# Mutations of a nanobody directed at a Curtobacterium CdiI immunity domain protein

Target sequence: MNDSERRAVVAEIPHLRNLLGAVFNYDWDLDFEDAEAAYASVLDDLDPEARAVYLREAQVLERELTTEAEVQAFLNFVGSGLAPSVHLGVPLAEWPSSLTRRIGEST

Starting nanobody (VHH) sequence: EVQLVESGGGLVQPGRSLTLSCAASGFTFELTPMGWYRQAPGKQRELVAAILKRYTRYADSVKGRFTISRDNAKNSIYLQMNSLRPEDTALYYCAAIMYGEEMTTYWGQGTQVTVSS

Structure prediction before any mutation:
């Protein structure tokens, strides 16, 4: 996947981009106890329609990011401070599906 | 059509408080990052506070004095400004950031806050 293709993926996930790039900024761990707290600040107590938007976007990531290298390169591309293996204990290749499950657990 | 309507500005003495309000329409409020910016004469517009769901962020100069909040039922955000100082004098803008093909920031018309010593 090149940068043009990554830009196309970002265009499909505008709301998750806010979570990944803005909430998980470079200093996010000064604001939150752990990555789950950062997830909760955005993803908890969503109206069903808003939850469906996040689920649809997470499914785009599952489709487009299928390898560790693709996941890492994408997180770098959006400037995310999230490192799934360190902060969530989730292997990089499994991270997109883990995000979908986390969003869906509150349904 | 995106609309942002600010209110609550005025002239106040140093040390007093004001609450700014911004009524929003034309977009999915719960999913949209919003914030307050301010511009003093001869200065660049600067972020004061931002909010997305329960995530909040503040400029260092206002931490501990200003609080951003939101009310989903009224599609509104607020800025509670306590312990106001003359340097808080500025035109305050409500903003919403929307992602389509490109990122677009929508602005209100602004509400003037003047802290007179």

The target was a CdiI immunity protein domain-containing protein from Curtobacterium. Its largely helical site combined nonpolar residues (Val23, Val42, Ala50, Val53), a polar stretch around Arg17 and Asn18, and an acidic loop bearing Asp44, Asp45 and Asp47. Residues are numbered sequentially along each chain, not by an antibody scheme.

All structures and outcomes were computed, and none was measured experimentally. Each mutant was compared with its parent, the best design up to that point.

## E30L

Binder Glu30 in CDR1, which lay near the like-charged target Asp47, was changed to leucine. Scoring suggested poorer binding, and the parent was kept. The mutant could not be placed reliably on the target, so contacts did not explain why removing an apparent repulsion hurt.

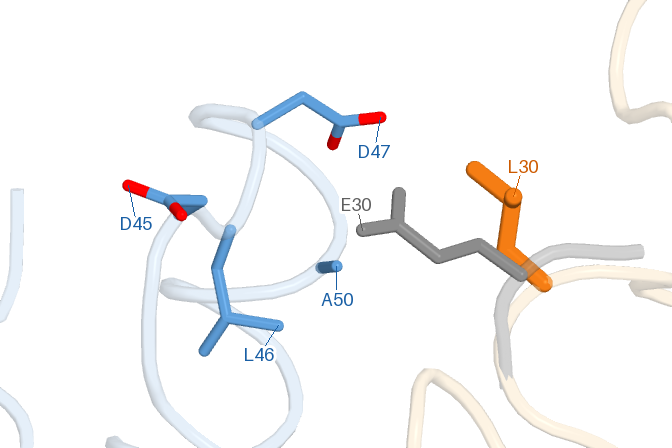
E30L beside target Asp45, Leu46, Asp47 and Ala50, with the old side chain gray, the new one orange and target residues blue. Dashes in these pictures mark polar contacts in a single prediction; the text counts only contacts that most of the models share.

## K53G

Binder Lys53 in CDR2 lay against target Ser41, Val42 and Leu46 and hydrogen-bonded to the Asp44 backbone. When glycine was modeled there, the complex was stabilized, and K53G was carried forward.

Gly53 only grazed target Ser41, but other binder residues gained contacts: Glu30 reached target Ala50, while Arg54 and Tyr55 hydrogen-bonded to the target's Ala40 backbone and Asp31, respectively. Removing a flexible, charged chain from a partly nonpolar patch may have let the loops settle.

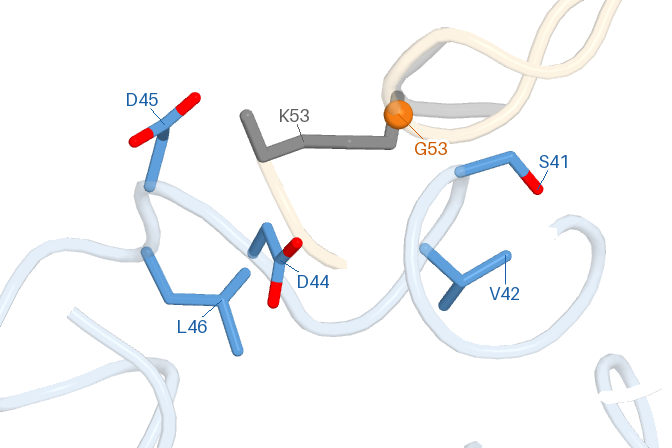
K53G with target Ser41, Val42, Asp44 and Leu46.

## Y55W

Tryptophan replaced binder Tyr55 in CDR2, which touched target Val23, Asp31 and Phe32 and hydrogen-bonded to Asn25 and Asp31. The mutant was predicted to engage the target more strongly than the parent did, and it became the new parent.

Trp55 gave up the hydrogen bonds and rested against target Ala22, Val23 and Phe32. Its larger ring probably covered this hydrophobic patch more effectively.

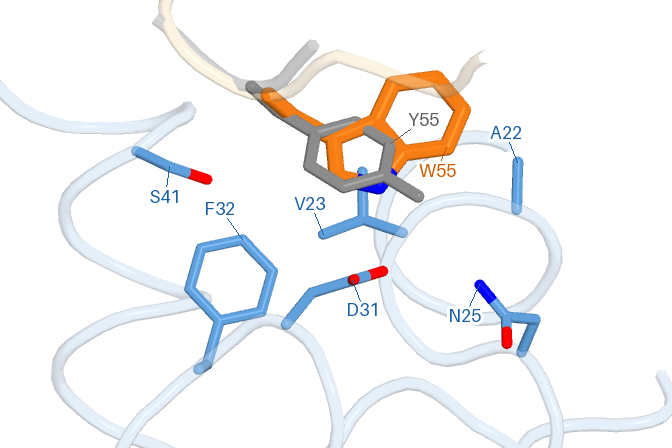
Y55W with target Ala22, Val23, Asn25, Asp31 and Phe32.

## E30L and L31Y

Two CDR1 residues were changed together, Glu30 to leucine and Leu31 to tyrosine. Glu30 had touched target Leu46 and Ala50 and hydrogen-bonded to the Asp47 backbone, while Leu31 sat among target His15, Ala50, Val53 and Tyr54. With both mutations, the binder was expected to bind far less tightly, and neither was kept.

No dependable binding geometry emerged. Tyrosine may have been too bulky for the pocket, but its effect was not separated from that of E30L.

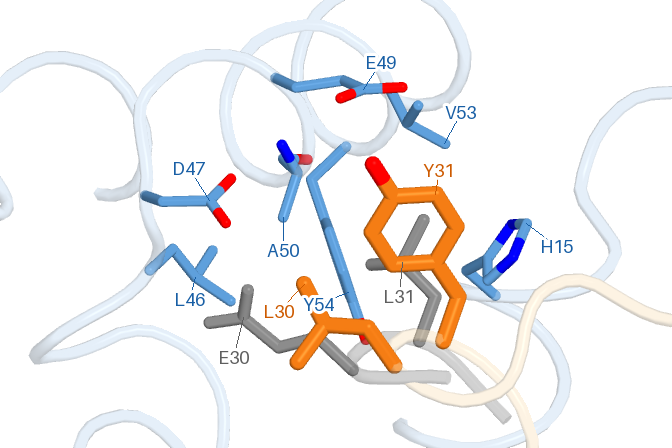
E30L and L31Y with target His15, Asp47, Ala50, Val53 and Tyr54.

## L31K

Binder Leu31, in the pocket formed by target His15, Ala50, Val53 and Tyr54, was changed to lysine. Scoring suggested much poorer binding, so leucine stayed. The mutant's placement was uncertain, but burying a charge among mostly nonpolar side chains would probably be costly.

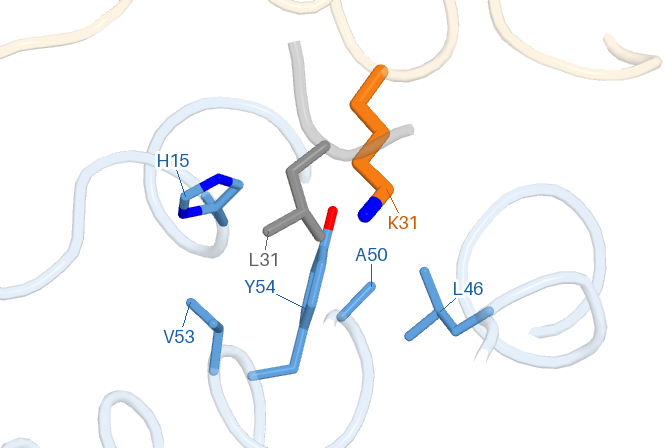
L31K with target His15, Leu46, Ala50, Val53 and Tyr54.

## G53A and I97F

Alanine replaced binder Gly53, which grazed target Ser41, and phenylalanine replaced Ile97 in CDR3, which had no consistent target contact. When the pair was modeled, the stability of the complex was essentially unaffected, and the parent was retained.

Ala53 met target Val42, whereas Phe97 found no lasting partner. Binder Glu30 lost target Leu46, and binder Trp55 lost target Ala22, so small gains and losses may have canceled.

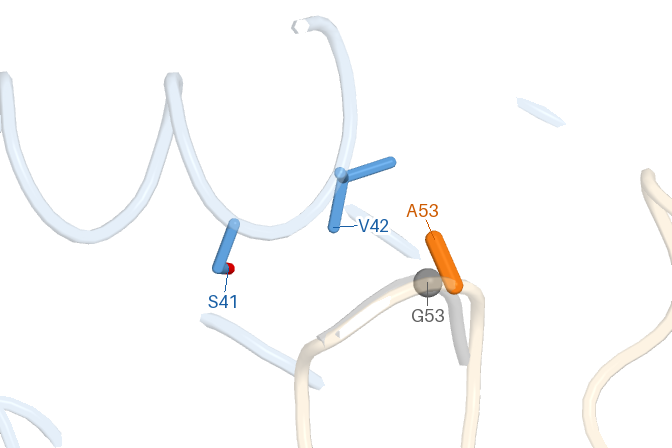
G53A with target Ser41 and Val42.

## G100D

Binder Gly100 in CDR3, which brushed target Val10 and Ala11, was changed to aspartate. The mutant was predicted to engage the target about as strongly as the parent did and was not adopted.

Asp100 made no persistent contact, and binder Tyr99 lost its packing against target Asn18. The position was probably peripheral enough to tolerate a charge.

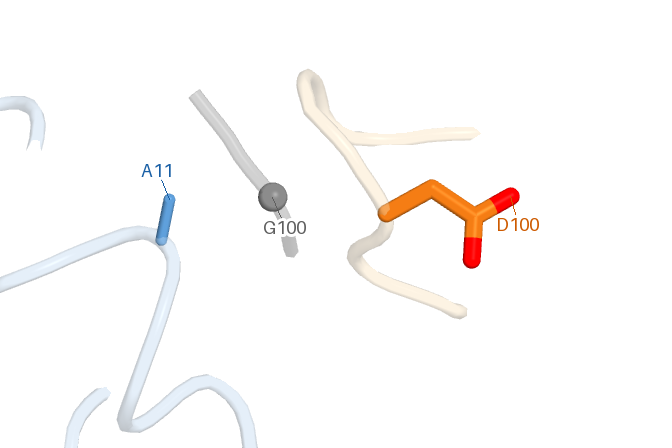
G100D with target Ala11.

## E30D

Binder Glu30, which touched target Leu46 and Ala50 and hydrogen-bonded to the Asp47 backbone, was shortened to aspartate. With E30D, the modeled binder appeared to bind less tightly, and glutamate was kept.

Asp30 retained the hydrogen bond and remained near the charge of target Asp47, but no longer reached Leu46 or Ala50. Binder Pro33 lost target Asn18, and binder Tyr99 exchanged packing against target Arg17 for a hydrogen bond to Asn18. Given the E30L result, the position seemed to need both length and a polar tip.

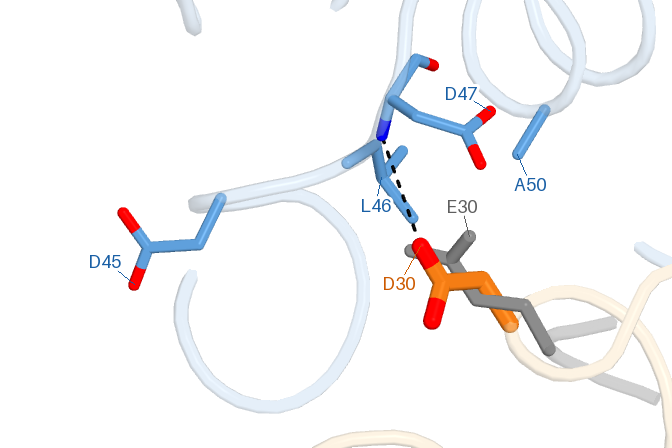
E30D with target Asp45, Leu46, Asp47 and Ala50.

## P33L and I97F

Binder Pro33 in CDR1, which lay against target Asn18, became leucine, and binder Ile97, which lacked a regular partner, became phenylalanine. Scoring suggested better binding, and both mutations were carried forward.

Leu33 kept the contact with target Asn18, Phe97 brushed that residue, and binder Leu52 now reached it too. Binder Tyr99 gained a hydrogen bond to target Arg17. Fuller packing around Asn18 was a plausible cause, although neither mutation was tested alone.

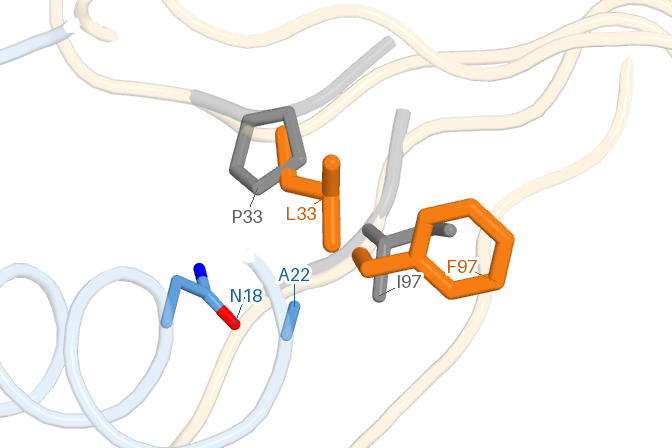
P33L and I97F with target Asn18 and Ala22.

## L31K in the parent carrying P33L and I97F

In the updated parent, lysine replaced binder Leu31, which still contacted target His15, Ala50, Val53 and Tyr54. When this mutation was modeled, the complex was strongly destabilized, and leucine was retained. As before, no reliable arrangement was found, consistent with a pocket that disfavors charge.

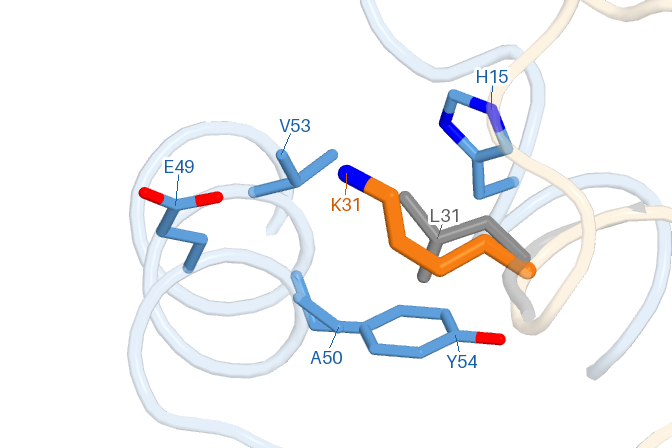
L31K laid onto the earlier design's pose, with target His15, Glu49, Ala50, Val53 and Tyr54.

## L33H

Binder Leu33, in contact with target Asn18, was changed to histidine. The mutant was predicted to engage the target far less strongly than the parent did and was set aside.

His33 still touched target Asn18, but binder Glu30 lost target Leu46 and Ala50. A polar ring may have shifted CDR1 where proline and leucine did not, although these contacts hardly explained so large an effect.

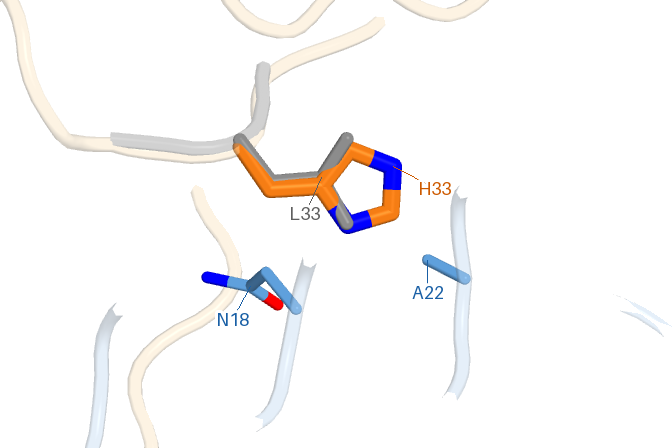
L33H with target Asn18 and Ala22.

## W55F and Y99R

Phenylalanine replaced binder Trp55, which covered target Ala22, Val23 and Phe32. Arginine also replaced Tyr99 in CDR3, which lay along target Pro14, Arg17 and Asn18 and hydrogen-bonded to Arg17. With both mutations, the binder was expected to bind far less tightly, and the parent stood.

Phe55 no longer reached target Ala22. Arg99 hydrogen-bonded to target Asn18 but brought its positive charge against Arg17, and binder Leu52 lost target Asn18. Reduced hydrophobic coverage and charge repulsion may both have contributed.

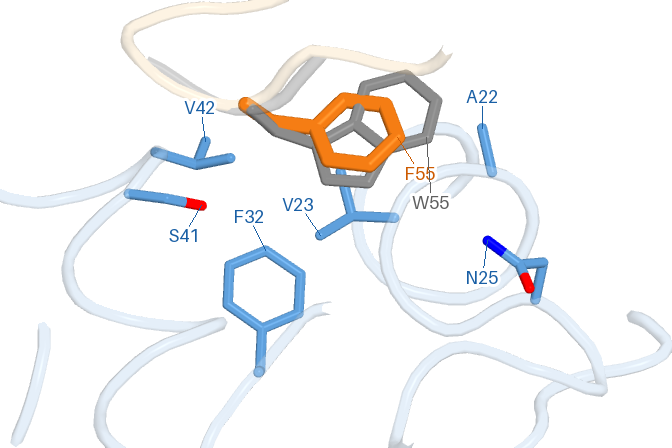
W55F with target Ala22, Val23, Asn25 and Phe32.

## Y99R

Binder Tyr99, beside target Pro14, Arg17 and Asn18, was next changed to arginine alone. Scoring suggested poorer binding, and tyrosine stayed.

Arg99 touched the same target residues, but its hydrogen bond went to Asn18 instead of Arg17, whose charge probably repelled it. The predicted loss was smaller than in the double mutant, implying that W55F had added its own cost there.

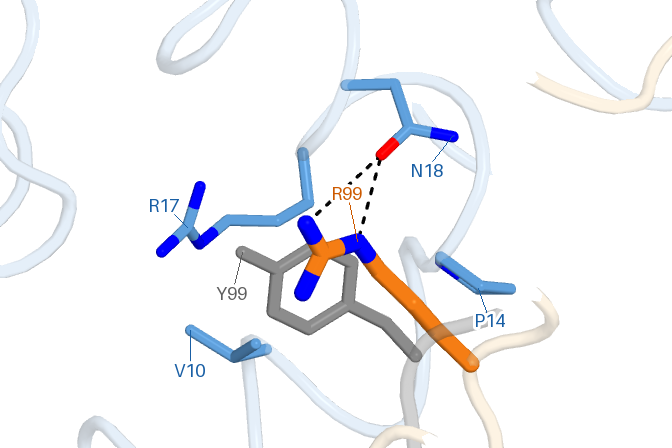
Y99R with target Val10, Pro14, Arg17 and Asn18.

## L31F

Phenylalanine replaced binder Leu31 among target His15, Ala50, Val53 and Tyr54. When L31F was modeled, the complex was greatly destabilized, and the mutation was dropped.

The mutant could not be positioned with confidence. Since phenylalanine is also nonpolar, the pocket seemed to select for leucine's size and shape as well as its hydrophobicity.

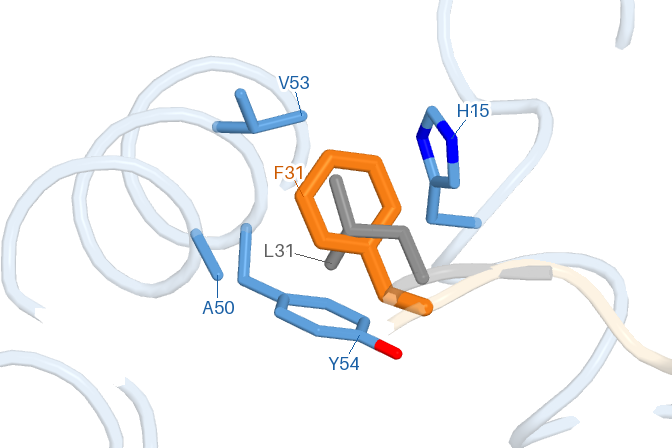
L31F with target His15, Ala50, Val53 and Tyr54.

## R54K

Lysine replaced binder Arg54 in CDR2, which formed a salt bridge with target Asp45, lay against Ser41 and hydrogen-bonded to the Ala40 and Ser41 backbones. The mutant was predicted to engage the target about as strongly as the parent did, and arginine was kept.

Lys54 preserved all but the bond to target Ala40. Binder Tyr99 gained target Val10, while binder Glu30 lost target Leu46. Either positive side chain apparently sufficed for the salt bridge.

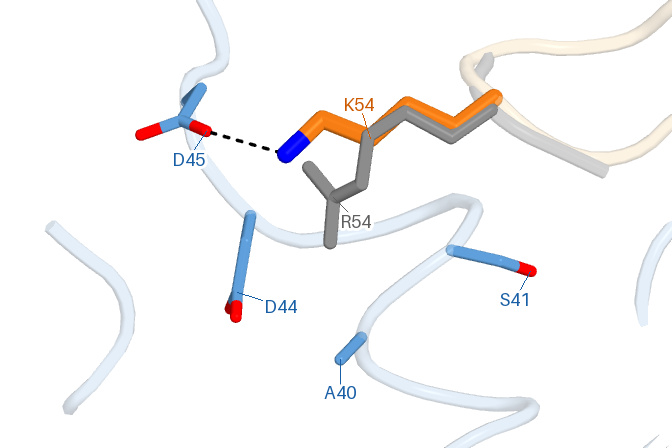
R54K with target Ala40, Ser41, Asp44 and Asp45.

## Y99L and E101M

In CDR3, leucine replaced Tyr99, which contacted target Pro14, Arg17 and Asn18, and methionine replaced Glu101, which skimmed target Arg7, Ala8 and Ala11. With this pair, the modeled binder appeared to bind less tightly, and neither mutation was retained.

Leu99 made only glancing contact with tyrosine's partners and lacked its hydrogen bond, while Met101 had no stable contact. Leucine was probably too short for this surface, but a cost from E101M could not be excluded.

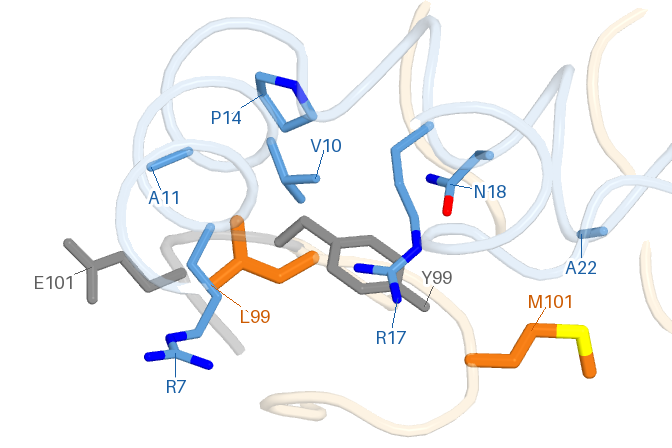
Y99L and E101M with target Arg7, Ala11, Pro14, Arg17 and Asn18.

## G53H

Binder Gly53, in marginal contact with target Ser41, was changed to histidine. Scoring suggested better binding, and G53H was adopted.

His53 lay against target Val42, Leu46 and Tyr54 and hydrogen-bonded to that tyrosine. Binder Tyr99 gained target Val10, while binder Glu30 and Leu52 lost target Leu46 and Asn18, respectively. The position evidently had room for a side chain, and a compact, probably neutral ring may have filled it better than lysine or the much smaller alanine.

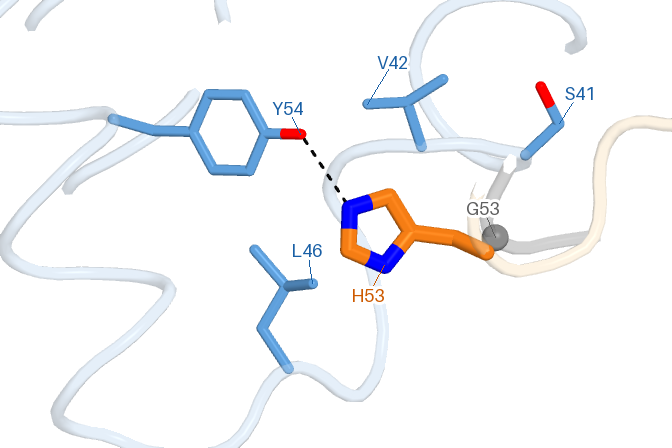
G53H with target Ser41, Val42, Leu46 and Tyr54.

## K53H, Y55W, P33L and I97F combined

The best design had this sequence: EVQLVESGGGLVQPGRSLTLSCAASGFTFELTLMGWYRQAPGKQRELVAAILHRWTRYADSVKGRFTISRDNAKNSIYLQMNSLRPEDTALYYCAAFMYGEEMTTYWGQGTQVTVSS

It differed from the start by P33L, K53H (by way of glycine), Y55W and I97F. It was predicted to bind far better than the starting nanobody, and its interface was modeled with confidence.

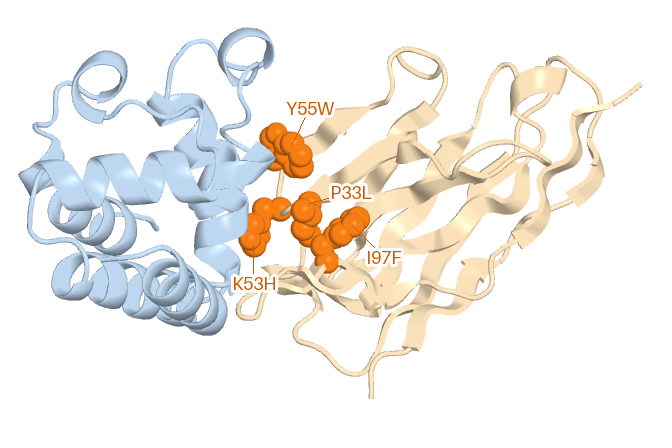
The final complex, with the target pale blue, the binder pale orange and side chains that differ from the start as orange spheres.

## What the predictions favored

In CDR1, the predictions most clearly favored Leu31 in the pocket of target His15, Ala50, Val53 and Tyr54. They also favored Glu30, despite the nearby target Asp47, and Leu33 against target Asn18, accompanied by Phe97 from CDR3.

In CDR2, they favored a compact hydrogen-bonding ring at position 53 facing target Tyr54, a positive charge at 54 for target Asp45, and tryptophan at 55 over target Ala22, Val23 and Phe32. In CDR3, Tyr99 supplied an uncharged ring and a hydrogen bond beside target Arg17, whereas position 100 tolerated aspartate without benefit.

The binder changes to avoid, according to the models, were lysine or an aromatic ring at 31, leucine or aspartate at 30, histidine at 33, lysine at 53, a smaller ring at 55 and a positive charge at 99.